The target is the tail assembly chaperone from Nocardia farcinica.

Target sequence: MSRNRNRRPRPAGAPEPQDFKPKSPAEREAKGGDTVEVKFRGMTFEVAADPAKWSYWQVTQWLPSNNFANACIGLLGPGQTAKIHMRYPDLTSVGALELFSELFMEIAKATGFGNTGNS

Starting minibinder: MKKKKNKKKKRISRILKARLIMLIIFLYFLKRNPKVDSKLIKLLYSILKDWKKLAKKYGVMSDKEEKAVNSALKSVKRLLKRQ

The predicted pose of the binder on its target:
Amino acid sequence: MSRNRNRRPRPAGAPEPQDFKPKSPAEREAKGGDTVEVKFRGMTFEVAADPAKWSYWQVTQWLPSNNFANACIGLLGPGQTAKIHMRYPDLTSVGALELFSELFMEIAKATGFGNTGNS
Amino acid sequence: MKKKKNKKKKRISRILKARLIMLIIFLYFLKRNPKVDSKLIKLLYSILKDWKKLAKKYGVMSDKEEKAVNSALKSVKRLLKRQ
């Protein structure tokens, strides 16, 4: 029924949080669709399951910086990345490069970008 | 010993693979933005070309990665034509 022009079928791309219709309480309680869990070195992280909802500002910082840590912090937030700082207080620069590149790959696999090869 | 050299090569392989994935994700977002700055598209092209050179230099480019980077380069060229 298309008589109501203000209500559209779901043809559009990924809607932003300002889509005007928040999910019902029951849909919010079924939270398995909002984030995916990433397990890494005995730690557990949550990241937005739909890459279309990732912040544009996060993504545009990745290319010039070539910095896996910035990518992970942007996707996880400082609260979740604080677990890494507490777990590895003596992390060297080389160790950080390895750790965050590995974590980024796990995030990429969990969110649909890891299909270029096994690792 | 050869173990140290092989360990370095494996580390480089993992880092370069992760970098390629970052570039592919970035390309995904550029393709969805019809008014992207051409300087950013040109930067992506240059970085993909450099990635390919580095992966060949270290002998770590898999067949899948070669296909992926070549496909990404084609996509970036198409984006440059839109500008």
């Amino acid at each position: 029924m298309s008589r109501n022009r203000n209500r559209r079928p779901r043809p559009a791309g990924a809607p932003e949080p300002q889509d005007f219709k928040p999910k019902s309480p029951a849909e919010r309680e079924a939270k398995g669709g909002d984030t995916v869990e990433v397990k890494f070195r005995g730690m557990t992280f949550e990241v937005a399951a739909d890459p279309a909802k990732w912040s544009y500002w996060q993504v545009t910082q990745w290319l010039p910086s070539n910095n896996f840590a910035n990518a992970c912090i942007g996707l996880l937030g400082p609260g979740q990345t604080a677990k890494i700082h507490m777990r590895y207080p003596d992390l060297t620069s080389v160790g950080a490069l390895e750790l965050f590149s590995e974590l980024f790959m796990e995030i990429a696999k969990a969110t649909g970008f890891g299909n270029t090869g096994n690792s | 010993m050869k173990k140290k050299k092989n360990k370095k090569k494996k580390r480089i392989s993992r880092i370069l693979k992760a970098r390629l994935i970052m570039l592919i994700i970035f390309l995904y977002f550029l393709k969805r933005n019809p008014k992207v700055d051409s300087k950013l598209i040109k930067l992506l092209y240059s970085i993909l070309k450099d990635w390919k050179k580095l992966a060949k230099k270290y002998g770590v480019m898999s067949d899948k990665e070669e296909k992926a980077v070549n496909s990404a380069l084609k996509s970036v060229k198409r984006l440059l034509k839109r500008q």

All structures and binding outcomes here are computed predictions, not laboratory measurements.

## Position 22

What does M22->W do to the starting binder? The mutant is predicted to bind far worse. M22, on the binder's first helix, nestles against the target's W62, F68 and F104, whereas the tryptophan version cannot be placed reliably. A flexible methionine probably fits among these aromatic rings where a bulky, rigid indole cannot.

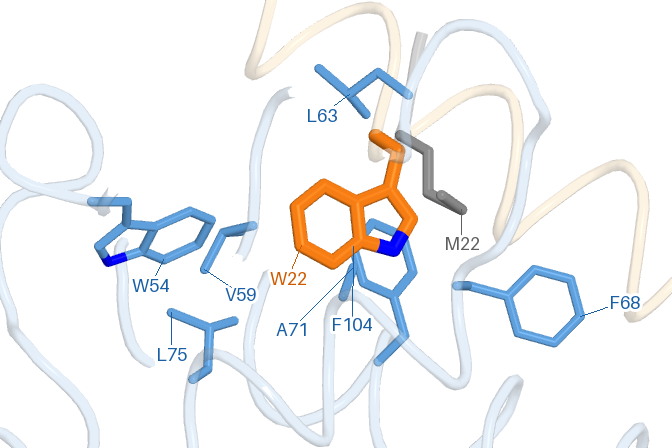
M22->W, with the old side chain gray, the new one orange, and target residues including F68 and F104 blue. Each close-up shows one of several predicted models, with close polar atoms joined by dashes; the text follows the consensus of the predictions, so the two can differ.

## Positions 22 and 29

How does M22->L + F29->A fare? Computed binding goes down, so the start remains the running best. The binder's F29 rested on target W54 and V59, and the mutant has no dependable bound structure. Alanine removes that ring while leucine reshapes position 22, and either could be responsible.

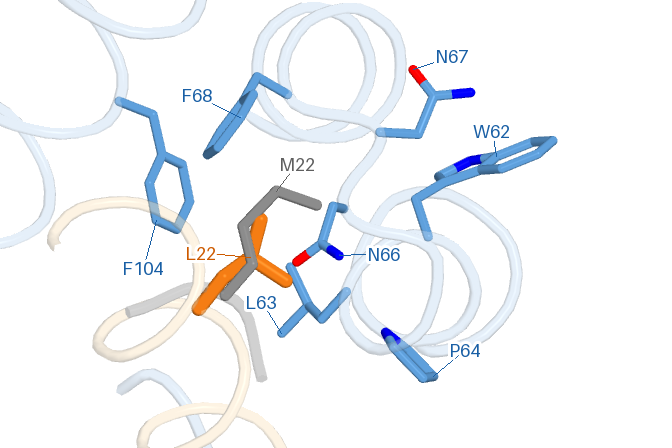
M22->L near target W62, F68 and F104.

## Position 19

Does R19->K, on the first helix, make a difference? Predicted affinity is about the same, and the change is not kept. Arginine hydrogen-bonds to the target's N66 and the backbone of its L63. Lysine retains only the N66 bond, which suggests the backbone bond is dispensable.

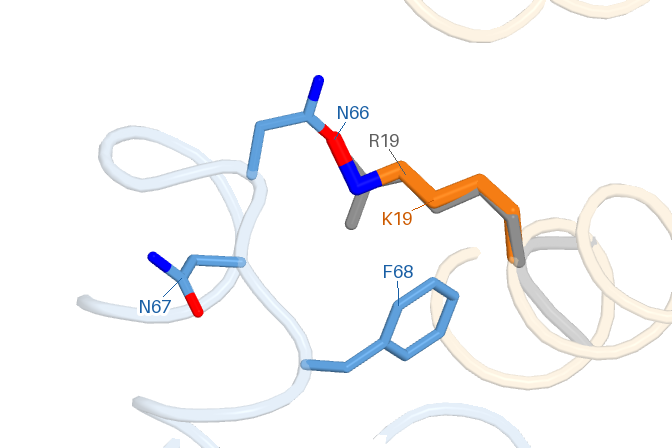
R19->K near target N66, N67 and F68, with the old binder overlaid on the new pose.

## Position 40

What about L40->M, on the second helix? It ranks about level with the running best, which stays. Leucine only grazes target L63, and methionine makes no lasting contact. Some contacts shift elsewhere, but this position seems too peripheral for a hydrophobic swap to matter.

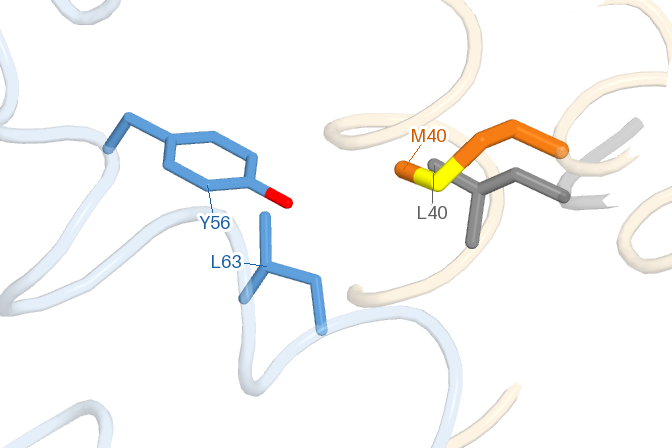
L40->M near target Y56 and L63.

## Position 11

What follows from R11->E, on the first helix? Predicted affinity is far lower. The binder's R11 forms a salt bridge with target E98, and with glutamate no reliable binding arrangement emerges. The likely cause is that an attraction has become a repulsion between two negative charges.

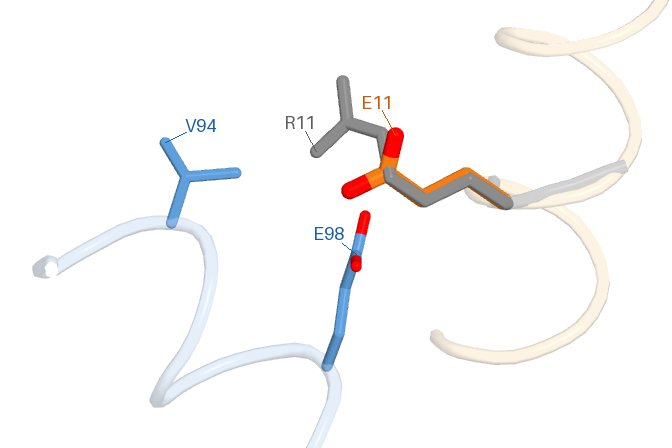
R11->E near target V94 and E98, with the mutant overlaid on the earlier pose.

## Positions 26 and 40

Where does F26->L + L40->K rank? Far lower than the start, which is still the running best. The binder's F26 lay across target V59, T60 and L63, but the mutant's placement is uncertain. Leucine may fit that patch poorly, or lysine may bring an unwelcome charge near L63.

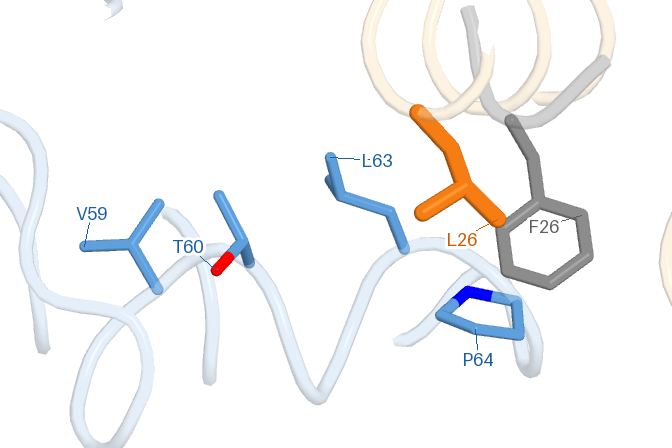
F26->L near target V59, T60 and L63.

## Positions 33 and 47

What comes of N33->H + I47->Q? The mutant is predicted to bind better and becomes the running best. In a binder loop, H33 rests against target Y56, which asparagine only brushed. On the second helix, Q47 trades isoleucine's contact with target L63 for a hydrogen bond to the backbone of P64. The ring contact, the new bond or both may help.

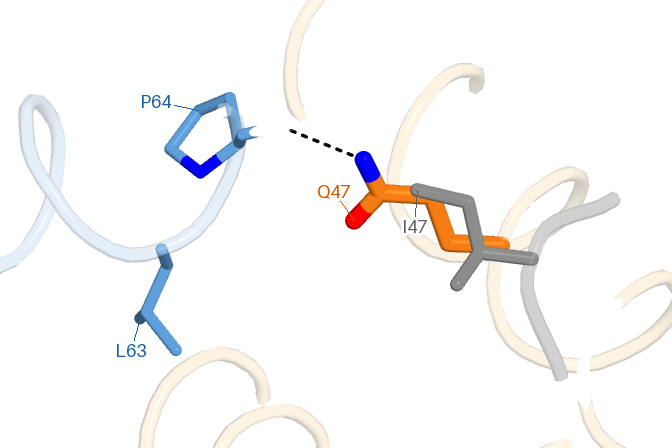
I47->Q beside target L63 and P64.

## Position 21

How does the first helix take I21->T? Computed binding goes up, and the change is carried forward. Threonine keeps isoleucine's contacts with target F104 and M105 and adds a hydrogen bond to target T116. With both a methyl and a hydroxyl, it appears to suit this border between nonpolar and polar surface.

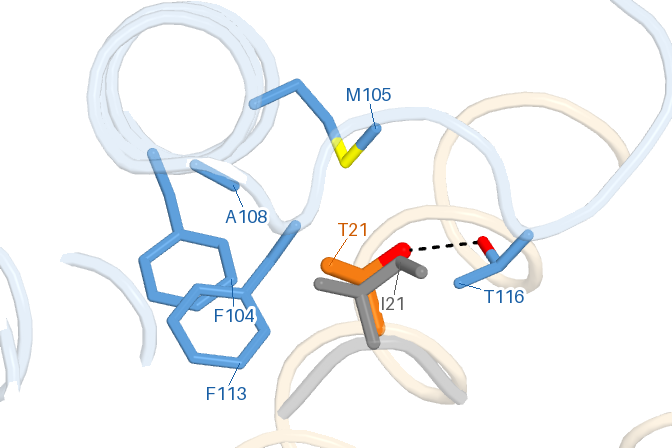
I21->T among target F104, M105 and T116.

## Positions 17 and 25

What is the effect of K17->N + I25->W? This is a far poorer predicted binder. The binder's K17 hydrogen-bonded to the backbone of target N118, and its I25 sat against target W62, F104 and F113. No trustworthy complex emerges for the mutant. Tryptophan may crowd the aromatic cluster, or asparagine may be too short to replace lysine.

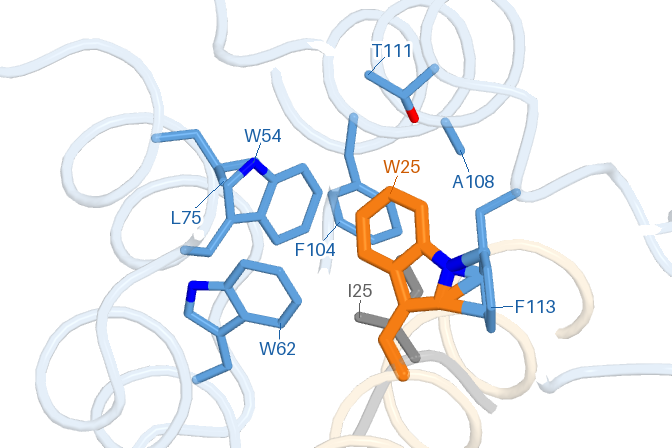
I25->W near target W62, F104 and F113.

## Positions 11 and 43

How does R11->Y + L43->F compare with the running best? It ranks lower. Tyrosine gives up the salt bridge and only skims target V94, L97 and E98, while the binder's F43 touches target P64 but no longer L63. Either loss could matter, and new salt bridges from binder R14 to target E98 and E102 apparently do not compensate.

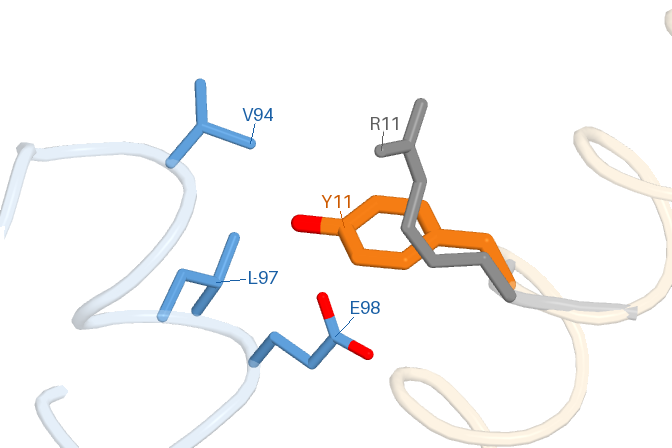
R11->Y near target V94, L97 and E98.

## Positions 11 and 22

What happens with R11->F + M22->T? Computed binding goes down sharply, and the mutant has no well-defined position on the target. Phenylalanine cannot form a salt bridge with target E98, and threonine is probably too short to fill the space among target W62, F68 and F104. The two effects cannot be separated here.

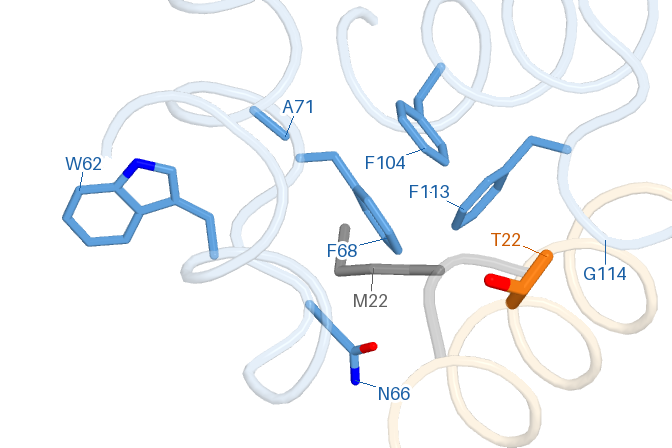
M22->T near target W62, F68 and F104.

## Positions 26 and 29

Where does F26->V + F29->H lead? The mutant is predicted to bind far better and takes over as the running best. Valine keeps target V59 and L63 and touches W62 instead of T60. Histidine keeps target W54 and V59 while hydrogen-bonding to the backbone of P51.

Nearby, binder Y28 now meets target P51 and A52, and binder I25 meets target W54. Smaller side chains may let the first helix settle more snugly, though neither change is tested alone.

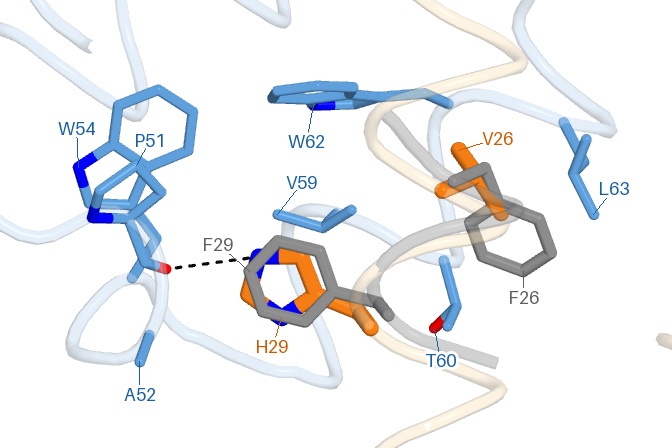
F26->V + F29->H among target P51, W54, V59, W62 and L63.

## Positions 44 and 64

What does L44->Q + K64->E do? Computed binding is essentially unchanged, and neither change is kept. On the second helix, glutamine touches target L63 as leucine did. On the third, glutamate touches target G117 as lysine did. Neither contact seems to demand a particular chemistry.

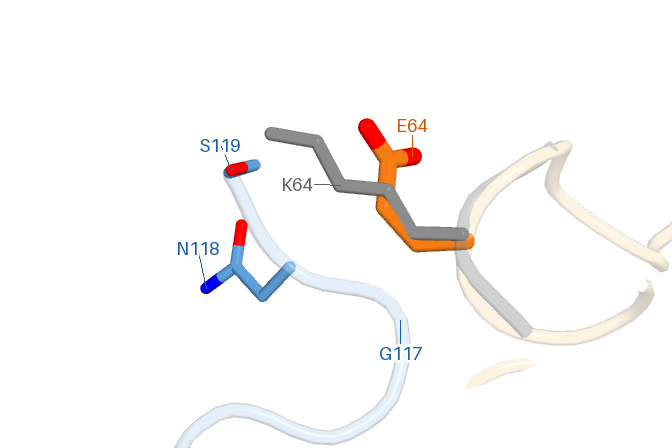
K64->E near target G117, N118 and S119.

## Position 18

How does A18->F, on the first helix, turn out? Predicted affinity is much lower. Phenylalanine meets the same target residues as alanine, F68, S101 and M105, so the contacts alone do not explain the drop. One possibility is that a space suited to a methyl group accepts a ring only with strain.

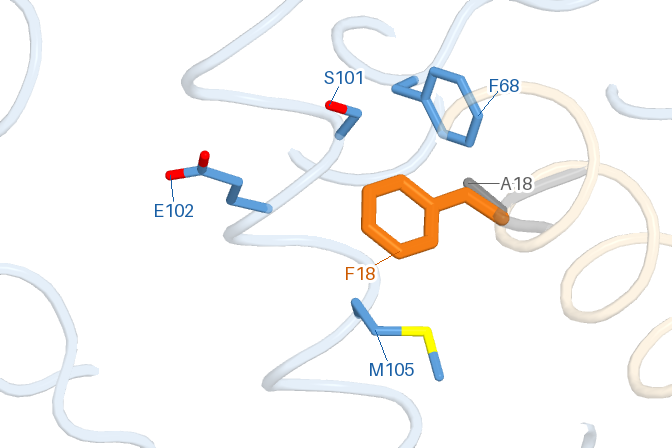
A18->F near target F68, S101 and M105, with the old binder overlaid on the new pose.

## Positions 26 and 64

And V26->Y + K64->E? It ranks far lower than the running best. Tyrosine touches target T60 instead of W62, as phenylalanine once did, and the binder's L30 and L40 lose target Y56 and T60, respectively. Binder E64 merely brushes target T116. Since K64->E was tolerated in another pairing, bulk at 26 is a plausible but unproven explanation.

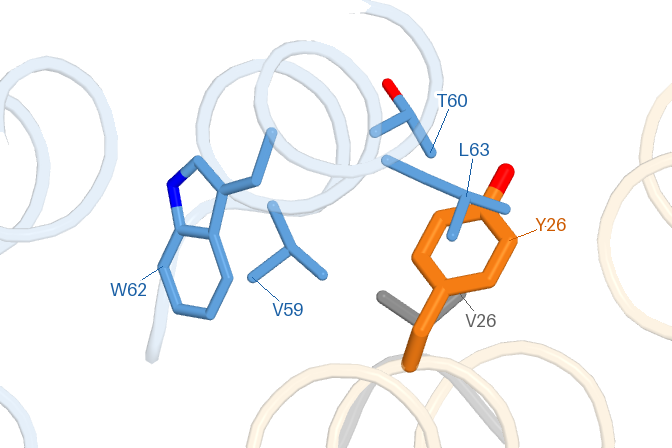
V26->Y near target V59, T60, W62 and L63.

## Positions 19 and 68

What results from R19->K + A68->Q? The mutant is predicted to bind about equally well and is not kept. Lysine holds the bond to target N66 but drops arginine's bond to the backbone of target W62. On the third helix, glutamine hydrogen-bonds to the target backbone at N115 and G117, where alanine only grazed T116. Extra bonds need not improve a prediction, perhaps because exposed groups bond as readily to water.

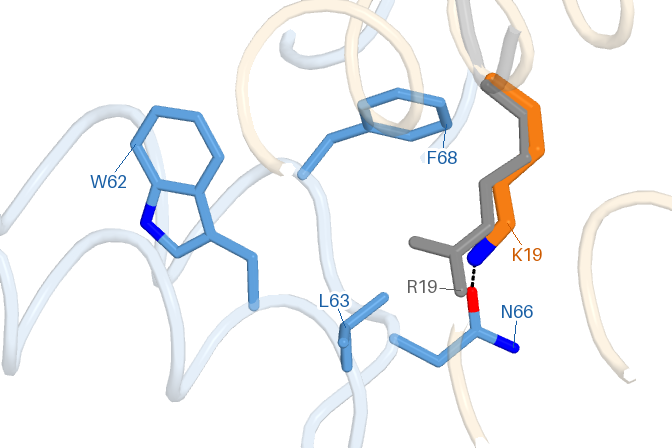
R19->K near target W62, L63 and N66.

## What the predictions favor

The best design overall carries I21->T + F26->V + F29->H + N33->H + I47->Q and is predicted to bind far better than the start, with a confidently modelled interface.

Final sequence: MKKKKNKKKKRISRILKARLTMLIIVLYHLKRHPKVDSKLIKLLYSQLKDWKKLAKKYGVMSDKEEKAVNSALKSVKRLLKRQ

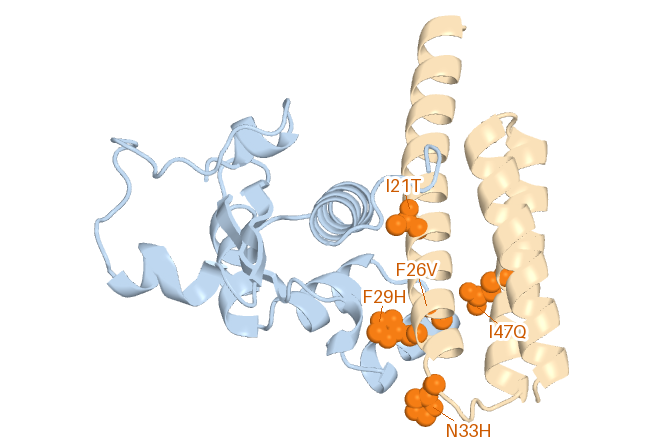
The final complex, with the target pale blue, the binder pale orange and the side chains that differ from the start as orange spheres.

The predictions favor a binder whose first helix lays modestly sized side chains against the target's aromatic surface. That means alanine at 18, methionine at 22, isoleucine at 25 and valine at 26, together covering target W62, F68, F104 and their neighbors. Arginine at 11 supplies a positive partner for target E98.

Around this core, the favored design combines close contact with hydrogen bonding. Binder T21 bonds to target T116, H29 to the target backbone at P51, and Q47 to the target backbone, at L63 in the final model. Binder H33 leans on target Y56. Of these, only threonine's benefit is seen in isolation. Binder positions 19, 40, 44, 64 and 68 each tolerate at least one alternative.

The predictions argue most clearly against a negative charge at 11 and large rings at 18 or 22. Paired changes also suggest avoiding large rings at 25 or 26, shorter side chains at 22 and uncharged ones at 11.